The starting design is an antibody Fv modelled against a bacterial FMN-binding protein. Every structure and effect described here comes from computational prediction rather than measurement.

Target sequence: MATPTSDYRDGDYAATGWYGGLPSSIDVELTLDDGVVSEVTVTPNATDPTSLDLQRRFAAAVPGVVVGRPIDGLEVGKLAGSSGTPQGFNDALEQIRREAAGLPATSANTAG

Starting design, numbered sequentially along each chain: VH: EVQLLESGGGLVQPGGSLRLSCAASGFSIRFYDMNWVRQAPGKGLEWVSSIFSNGGSTYYADSVKGRFTISRDNSKNTLYLQMNSLRAEDTAVYYCAGTDGDTGRPVWGQGTTVTVSS VL: DIQMTQSPSSLSASVGDRVTITCRSSQRVDIFVNWYQQKPGKAPKLLIFVGDRLHSGVPSRFRGSGSETDFTLTISGLQPEDSATYYCQQDYSDPLTFGGGTKVEIK

Co-folded model of the target and the binder:
């Protein structure tokens, strides 16, 4: 299988993704296998009960839409009724893409 | 407190153009997904367009794609809908609606009326 | 697109009654249903969001329930000011879609 123009190291990665005006965050752990997401786990961090419930529901849904997909260019749109949690997830994905490609880690609002 | 106020509606001939504005107060639209929703006379509510808080990704109903453009100016806390090539079926009250990115709570404006008639 | 089928389309009930409005989605929407009240010439007003969360200032006689595909708005102890059209709306995925409405008439 051909690799993308940026090679992503296989392995386990973790990042915190940020979103919203509170702000809100989620912790994302995922495994890359030949540039493809093989496992993903999202851990909710919210203290607001409604936000926490939304984060939990996103965490349950997101493996079904990202596992088996290349991480390069991967983004998740609205999935769990709120648009905010997917933005936090995508923020974490960009951090993981940078780390897996051997680029320096930066703040939560890293450019890819 | 939290309010959305639409403006820019009016009477226009088919093929004409209008620009709707939606001014937000009491919150910052940069943390909200923003939507336009319309309601034709005597009909139900119909989603028109969305612009997401991060990155500004935009989405459109098939009935308006290519004719309408949603945009926002976070520094003015204002959402816009540019409507071109208007048709009679676009006649409706147009509502601005937002969804809080943290909680999923929606907020709605009062609506502005667009009438497309020859 | 996710279709939202709302029933009944209209009902008539007395002050003090319990009324139930149902909304069924064509696909799973988890808990992500909002309920709105709309009076003639006015914008929709939020009653319930994210399935069962009561919006601030809404009387506790309004209750949302359900999940997956079947959702219910219940008004316990109907009041004269509850005469309105009620809409459900899914917020699970784009495009946002609405039920056809339920007109509630008093007396």
């Amino acid at each position: 299988m051909a690799t993308p123009t940026s090679d992503y190291r296989d392995g386990d990665y973790a990042a915190t993704g940020w979103y919203g005006g509170l702000p809100s965050s989620i912790d994302v752990e995922l495994t890359l296998d030949d540039g493809v997401v093989s496992e993903v786990t999202v851990t909710p961090n919210a203290t607001d009960p409604t936000s926490l419930d939304l984060q939990r529901r996103f965490a349950a849904a997101v493996p079904g839409v990202v596992v088996g997909r290349p991480i390069d260019g991967l983004e998740v749109g609205k999935l769990a009724g709120s648009s905010g949690t997917p933005q936090g997830f995508n923020d974490a994905l960009e951090q993981i893409r940078r780390e897996a490609a051997g680029l320096p880690a930066t703040s939560a609002n890293t450019a890819g | 407190e939290v309010q959305l106020l639409e403006s820019g509606g009016g009477l226009v001939q088919p093929g004409g153009s209008l620009r709707l504005s939606c001014a937000a107060s009491g919150f910052s639209i940069r943390f909200y997904d923003m939507n336009w929703v319309r309601q034709a006379p005597g009909k139900g509510l119909e989603w028109v367009s969305s612009i997401f808080s991060n990155g500004g990704s935009t989405y459109y109903a098939d009935s308006v794609k290519g004719r309408f453009t949603i945009s926002r100016d976070n520094s003015k806390n204002t959402l816009y809908l540019q409507m071109n090539s208007l048709r009679a079926e676009d006649t409706a009250v147009y509502y601005c609606a937002g969804t809080d990115g943290d909680t999923g709570r929606p907020v709605w404006g009062q609506g502005t009326t667009v009438t497309v008639s020859s | 697109d996710i279709q939202m089928t709302q029933s009944p389309s209209s009902l008539s009930a007395s002050v003090g009654d319990r009324v139930t409005i149902t909304c069924r989605s064509s696909q799973r929407v988890d808990i992500f249903v909002n309920w709105y009240q709309q009076k003639p010439g006015k914008a929709p007003k939020l009653l319930i969001f994210v399935g069962d969360r009561l919006h601030s200032g809404v009387p506790s006689r309004f209750r949302g329930s359900g999940s997956e595909t079947d959702f219910t708005l219940t008004i316990s102890g109907l009041q004269p000011e509850d005469s309105a059209t009620y809409y459900c709306q899914q917020d699970y995925s784009d495009p946002l879609t609405f039920g056809g409405g339920t007109k509630v008439e008093i007396k």

Heavy D102, in CDR-H3, lies against the target's G20–L22 loop and hydrogen-bonds to its backbone and to target S24 and S51. Heavy F31 covers the same loop, while heavy D33, S53 and N54 meet target S83 and Q87. Light F32 rests on target L54, R57, A80 and G81. Light D30, R53 and D91 form salt bridges with target R57, D53 and K78, respectively.

Each mutant is made from, and compared with, the best design so far, called the template.

## Mutant 1

Heavy F31N with light I31V is predicted to bind far worse than the template. Heavy F31 lies on target G20 and G21, whose exposed backbone suits a flat ring, and light I31 leans on target R57. Both replacements remove nonpolar surface, a plausible cost, but the mutant cannot be placed reliably on the target.

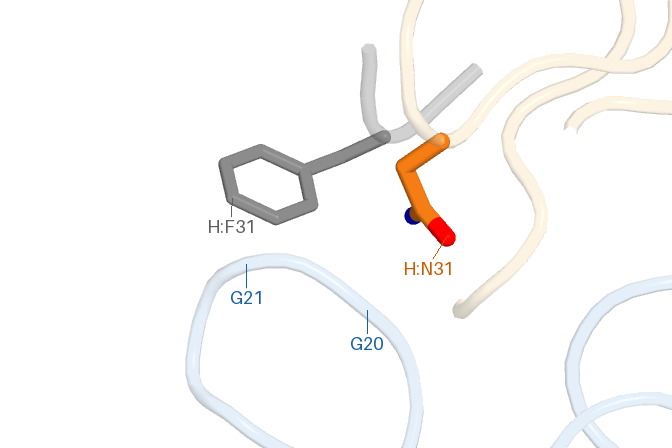
Heavy F31N beside target G20 and G21, with the old side chain gray, the new one orange and target residues blue. Dashes in these pictures mark polar contacts in a single prediction; the description keeps to bonds found in a majority of the models.

## Mutant 2

Heavy S53K and N54R together lower predicted affinity sharply. In the template's CDR-H2, S53 hydrogen-bonds to target Q87 and N54 rests against it. No dependable pose emerges for the mutant; long, positively charged neighbours may crowd this site or repel each other.

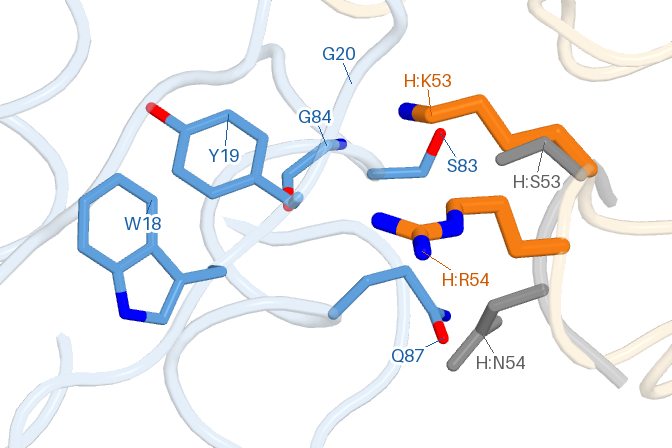
Heavy S53K and N54R near target W18, Y19, S83 and Q87.

## Mutant 3

Heavy D102V with light R53L appears highly detrimental to modelled binding. Valine cannot accept the hydrogen bonds that aspartate takes from target G21, L22 and S24, and leucine cannot form a salt bridge with target D53. Either loss could be responsible, and the new pose is uncertain.

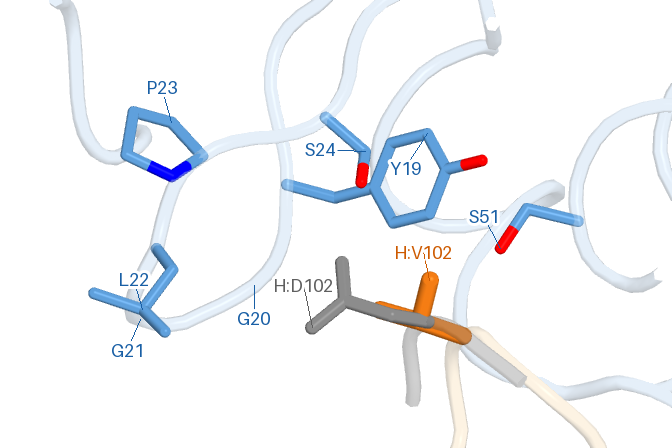
Heavy D102V beside target G21, L22, S24 and S51.

## Mutant 4

Relative to the template, heavy F52Y with light F49L greatly weakens the predicted association. Heavy F52 has no stable contact, whereas tyrosine meets target G77 and K78 and hydrogen-bonds to the K78 backbone. Light L96 also reaches that lysine, and light framework position 49 loses only a faint touch on target T50. These contacts, mostly gains, do not explain the decline.

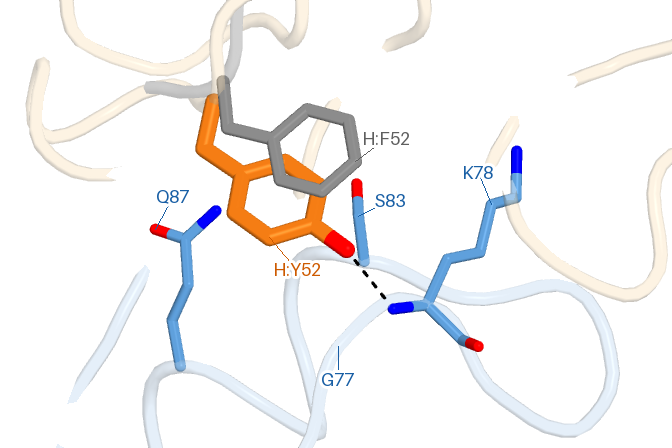
Heavy F52Y near target G77, K78, S83 and Q87.

## Mutant 5

Set against the template, heavy F52Y with heavy D102G is computed to bind far worse. Glycine removes the carboxylate that holds the target's G20–L22 loop, and the complex has no trustworthy pose. Because F52Y also occurs in the previous poor mutant, the loss cannot be assigned to glycine alone.

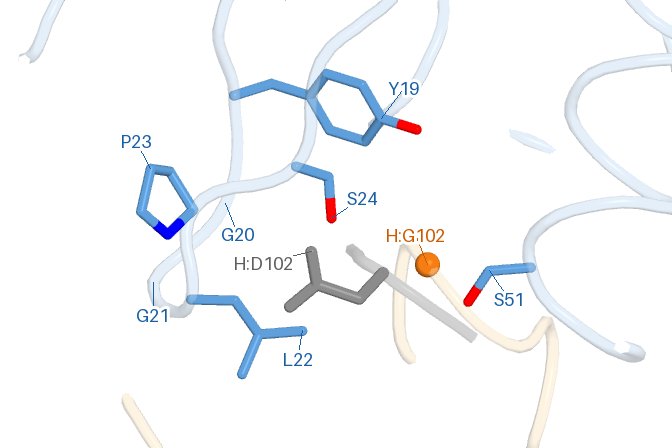
Heavy D102G beside target G21, L22, S24 and S51.

## Mutant 6

Heavy D102S and light Y92P lower the expected affinity. Serine keeps the hydrogen bonds to target S24 and S51 but loses those to the G21 and L22 backbone. Light P92 gains a backbone hydrogen bond to target K78 and packs against G81. Retaining part of the network may explain why this decline is milder than those involving valine or glycine at heavy 102.

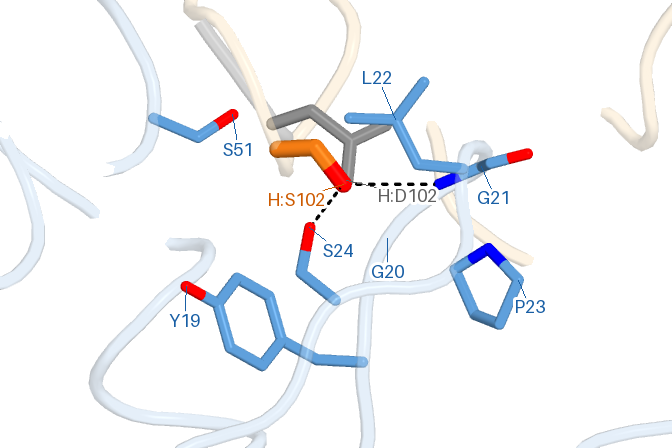
Heavy D102S beside target G21, L22, S24 and S51.

## Mutant 7

Light D30V with light S93T looks unfavourable for predicted binding. In CDR-L1, valine still lies against target R57, but the salt bridge is gone. Light 93 only grazes target K78 before and after, so the lost charge pair is the likelier cause.

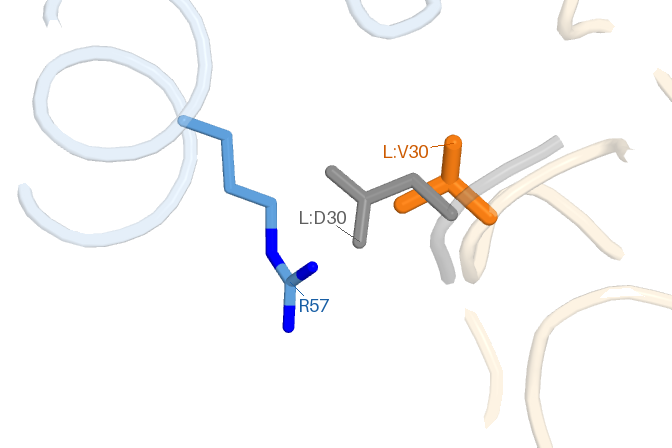
Light D30V beside target R57.

## Mutant 8

Compared with the template, heavy G104W with light Y92F weakens the modelled association severely. The CDR-H3 glycine scarcely meets target L54, while tryptophan presses on S51, L54 and S82; light F92 settles on target A80. The added bulk may disturb the loop that presents heavy D102, though the contacts do not establish this.

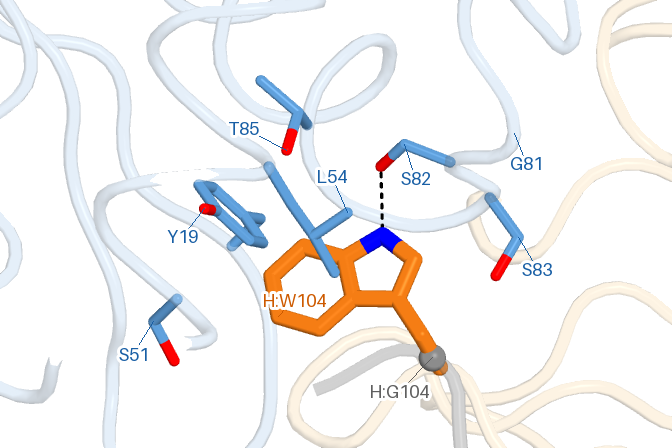
Heavy G104W among target S51, L54 and S82.

## Mutant 9

Heavy D33T with heavy N54S is judged about equal to the template in predicted binding. Threonine preserves the hydrogen bond to target S83 and adds packing there, while serine largely withdraws from target Q87. A negative charge therefore seems unnecessary at heavy 33. Neither replacement is kept.

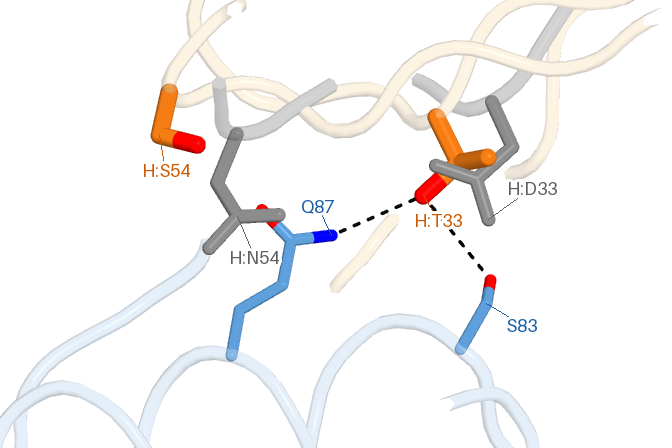
Heavy D33T and N54S beside target S83 and Q87.

## Mutant 10

The effect of heavy G101S with light Y92F is a drop in computed affinity. Serine, like the glycine before it, only skims the target around Y19 and G84, and light F92 firms up a contact with target A80. Nothing in these small shifts clearly accounts for the loss.

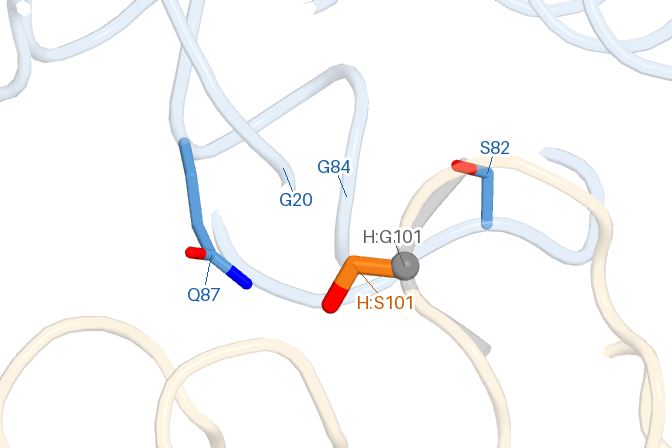
Heavy G101S near target G20, S82, G84 and Q87.

## Mutant 11

Heavy F31P with light R53K appears harmful to predicted binding. Proline still covers target G20 and G21, and lysine still pairs with target D53. Elsewhere, heavy T103 gains packing on target T50 while heavy N54 loses it on Q87. Keeping the same partners may not preserve the fit of an aromatic ring or a guanidinium group.

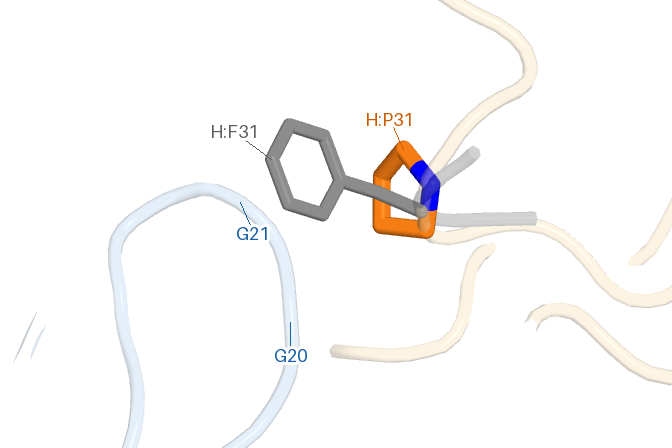
Heavy F31P beside target G20 and G21.

## Mutant 12

Relative to the template, heavy D33N with heavy T103L weakens the expected association. Asparagine keeps the hydrogen bond to target S83 and adds one to Q87. Leucine, like threonine, only brushes target D48, T50, S51 and L54. A greasy side chain may suit this largely polar patch poorly, but no lost contact explains the result.

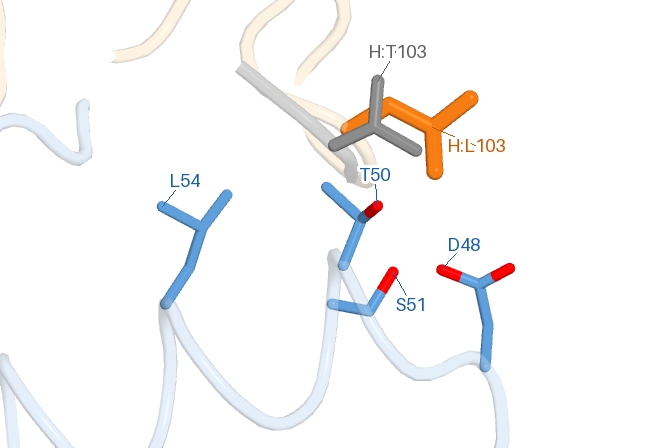
Heavy T103L near target D48, T50, S51 and L54.

## Mutant 13

Heavy D33N with heavy S53G is predicted to bind about as well as the template. The hydrogen bonds to target S83 and Q87 both disappear, which suggests that neither is essential. The starting design remains the template.

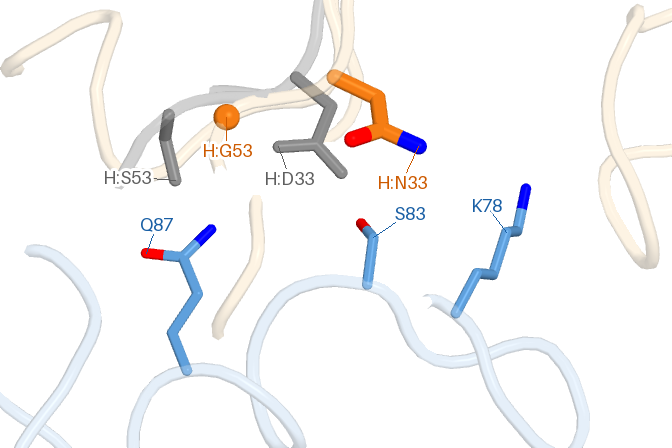
Heavy D33N and S53G near target K78, S83 and Q87.

## Mutant 14

Heavy G101T and light D94V together raise predicted affinity. Threonine packs against target G84, which glycine hardly reached, perhaps because its branched side chain fills space that serine does not. Light 94 gives up a marginal contact with target K78, and heavy F52 now rests on that lysine. Either replacement could supply the gain, and both enter the new template.

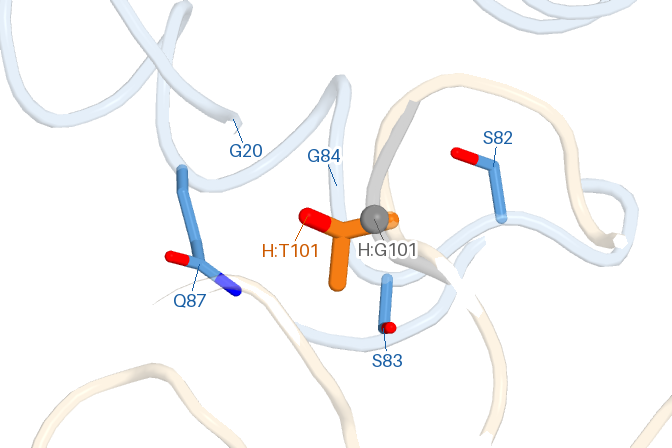
Heavy G101T near target G20, S83, G84 and Q87.

## Mutant 15

Heavy F31N with heavy T101H appears strongly detrimental to computed binding. The mutant gives up both the ring over target G20 and G21 and the threonine against G84, and its placement is unresolved. Histidine may be too large here, although F31N has already accompanied a large loss without it.

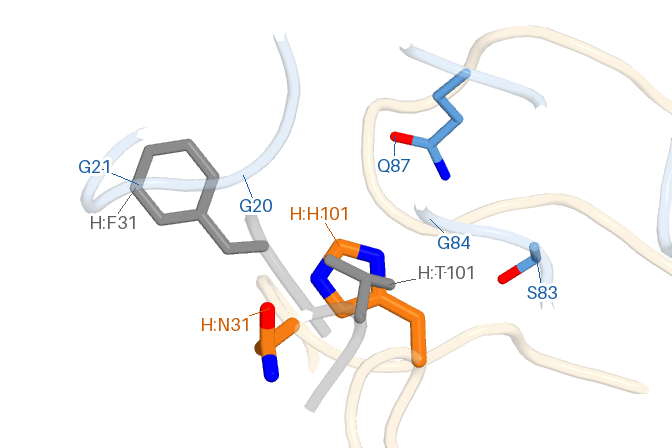
Heavy F31N and T101H near target G20, G21 and G84.

## Mutant 16

Against the template, heavy D33T with heavy S53D greatly weakens the predicted association. The hydrogen bonds to target S83 and Q87 persist, so the contacts offer no explanation. Since D33T is tolerated in mutant 9, suspicion falls on aspartate at heavy 53, whose charge may be costly to withdraw from water.

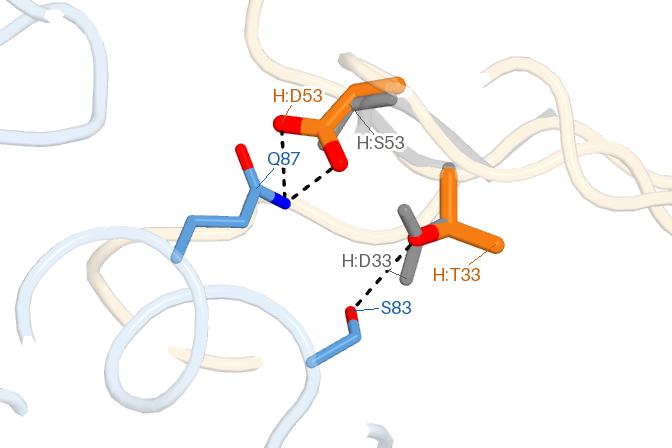
Heavy D33T and S53D beside target S83 and Q87.

## Mutant 17

Heavy N54G with light Y92F is computed to bind better than the template. Glycine nearly loses touch with target Q87, and phenylalanine packs on target A80 and G81 as tyrosine does in this template. Glycine may relax the CDR-H2 turn, or removing the hydroxyl may suit the nonpolar patch, but the contacts do not decide between them. Both replacements are kept.

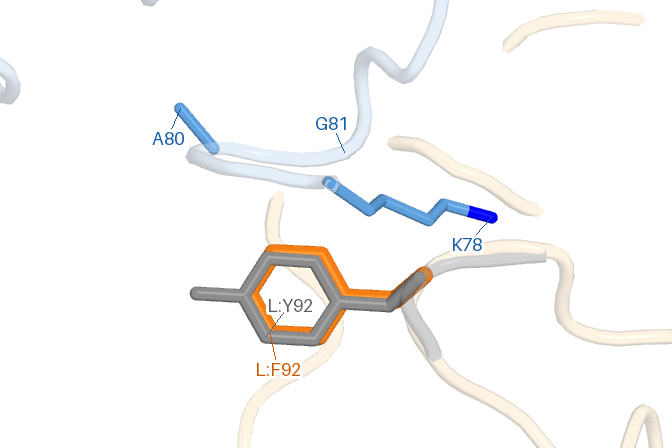
Light Y92F beside target K78, A80 and G81.

## The final design and the target's preferences

The best design overall is mutant 17, which carries heavy N54G and G101T with light Y92F and D94V. Its interface is modelled with confidence, and it is predicted to bind far better than the starting design.

Final design: VH: EVQLLESGGGLVQPGGSLRLSCAASGFSIRFYDMNWVRQAPGKGLEWVSSIFSGGGSTYYADSVKGRFTISRDNSKNTLYLQMNSLRAEDTAVYYCAGTDTDTGRPVWGQGTTVTVSS VL: DIQMTQSPSSLSASVGDRVTITCRSSQRVDIFVNWYQQKPGKAPKLLIFVGDRLHSGVPSRFRGSGSETDFTLTISGLQPEDSATYYCQQDFSVPLTFGGGTKVEIK

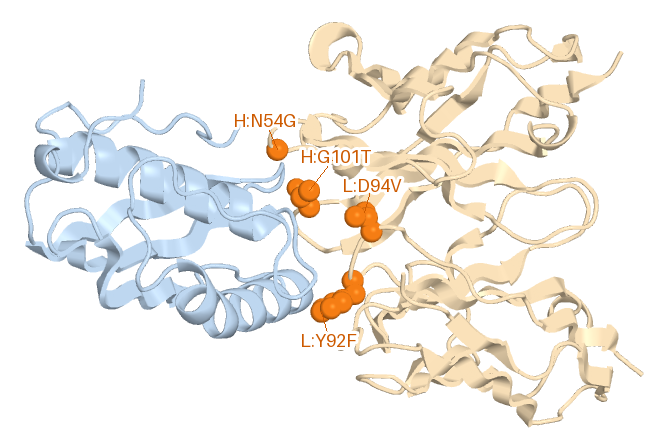
The final complex, with the target pale blue, the binder pale orange and side chains that differ from the start as orange spheres.

Because the replacements come in pairs, preferences at single positions are inferences. At the target's G20–L22 loop, the predictions favour aspartate at heavy 102 to accept backbone hydrogen bonds and a flat aromatic ring at heavy 31. They also favour keeping light D30 and R53 opposite target R57 and D53. Light F32 and the salt bridge from light D91 to target K78 remain in the final interface, though neither position is varied.

Around target A80–Q87, the favoured combination is compact threonine at heavy 101, glycine at heavy 54 and phenylalanine at light 92, accompanied by valine at light 94. Heavy 33 can tolerate small neutral polar residues, and heavy 53 fares best when small and uncharged.

The predictions argue against bulk at heavy 101 or 104, charge at heavy 53 or 54, and tyrosine in place of heavy F52. Extra contacts alone are a poor guide, since several mutants gain them while losing predicted affinity.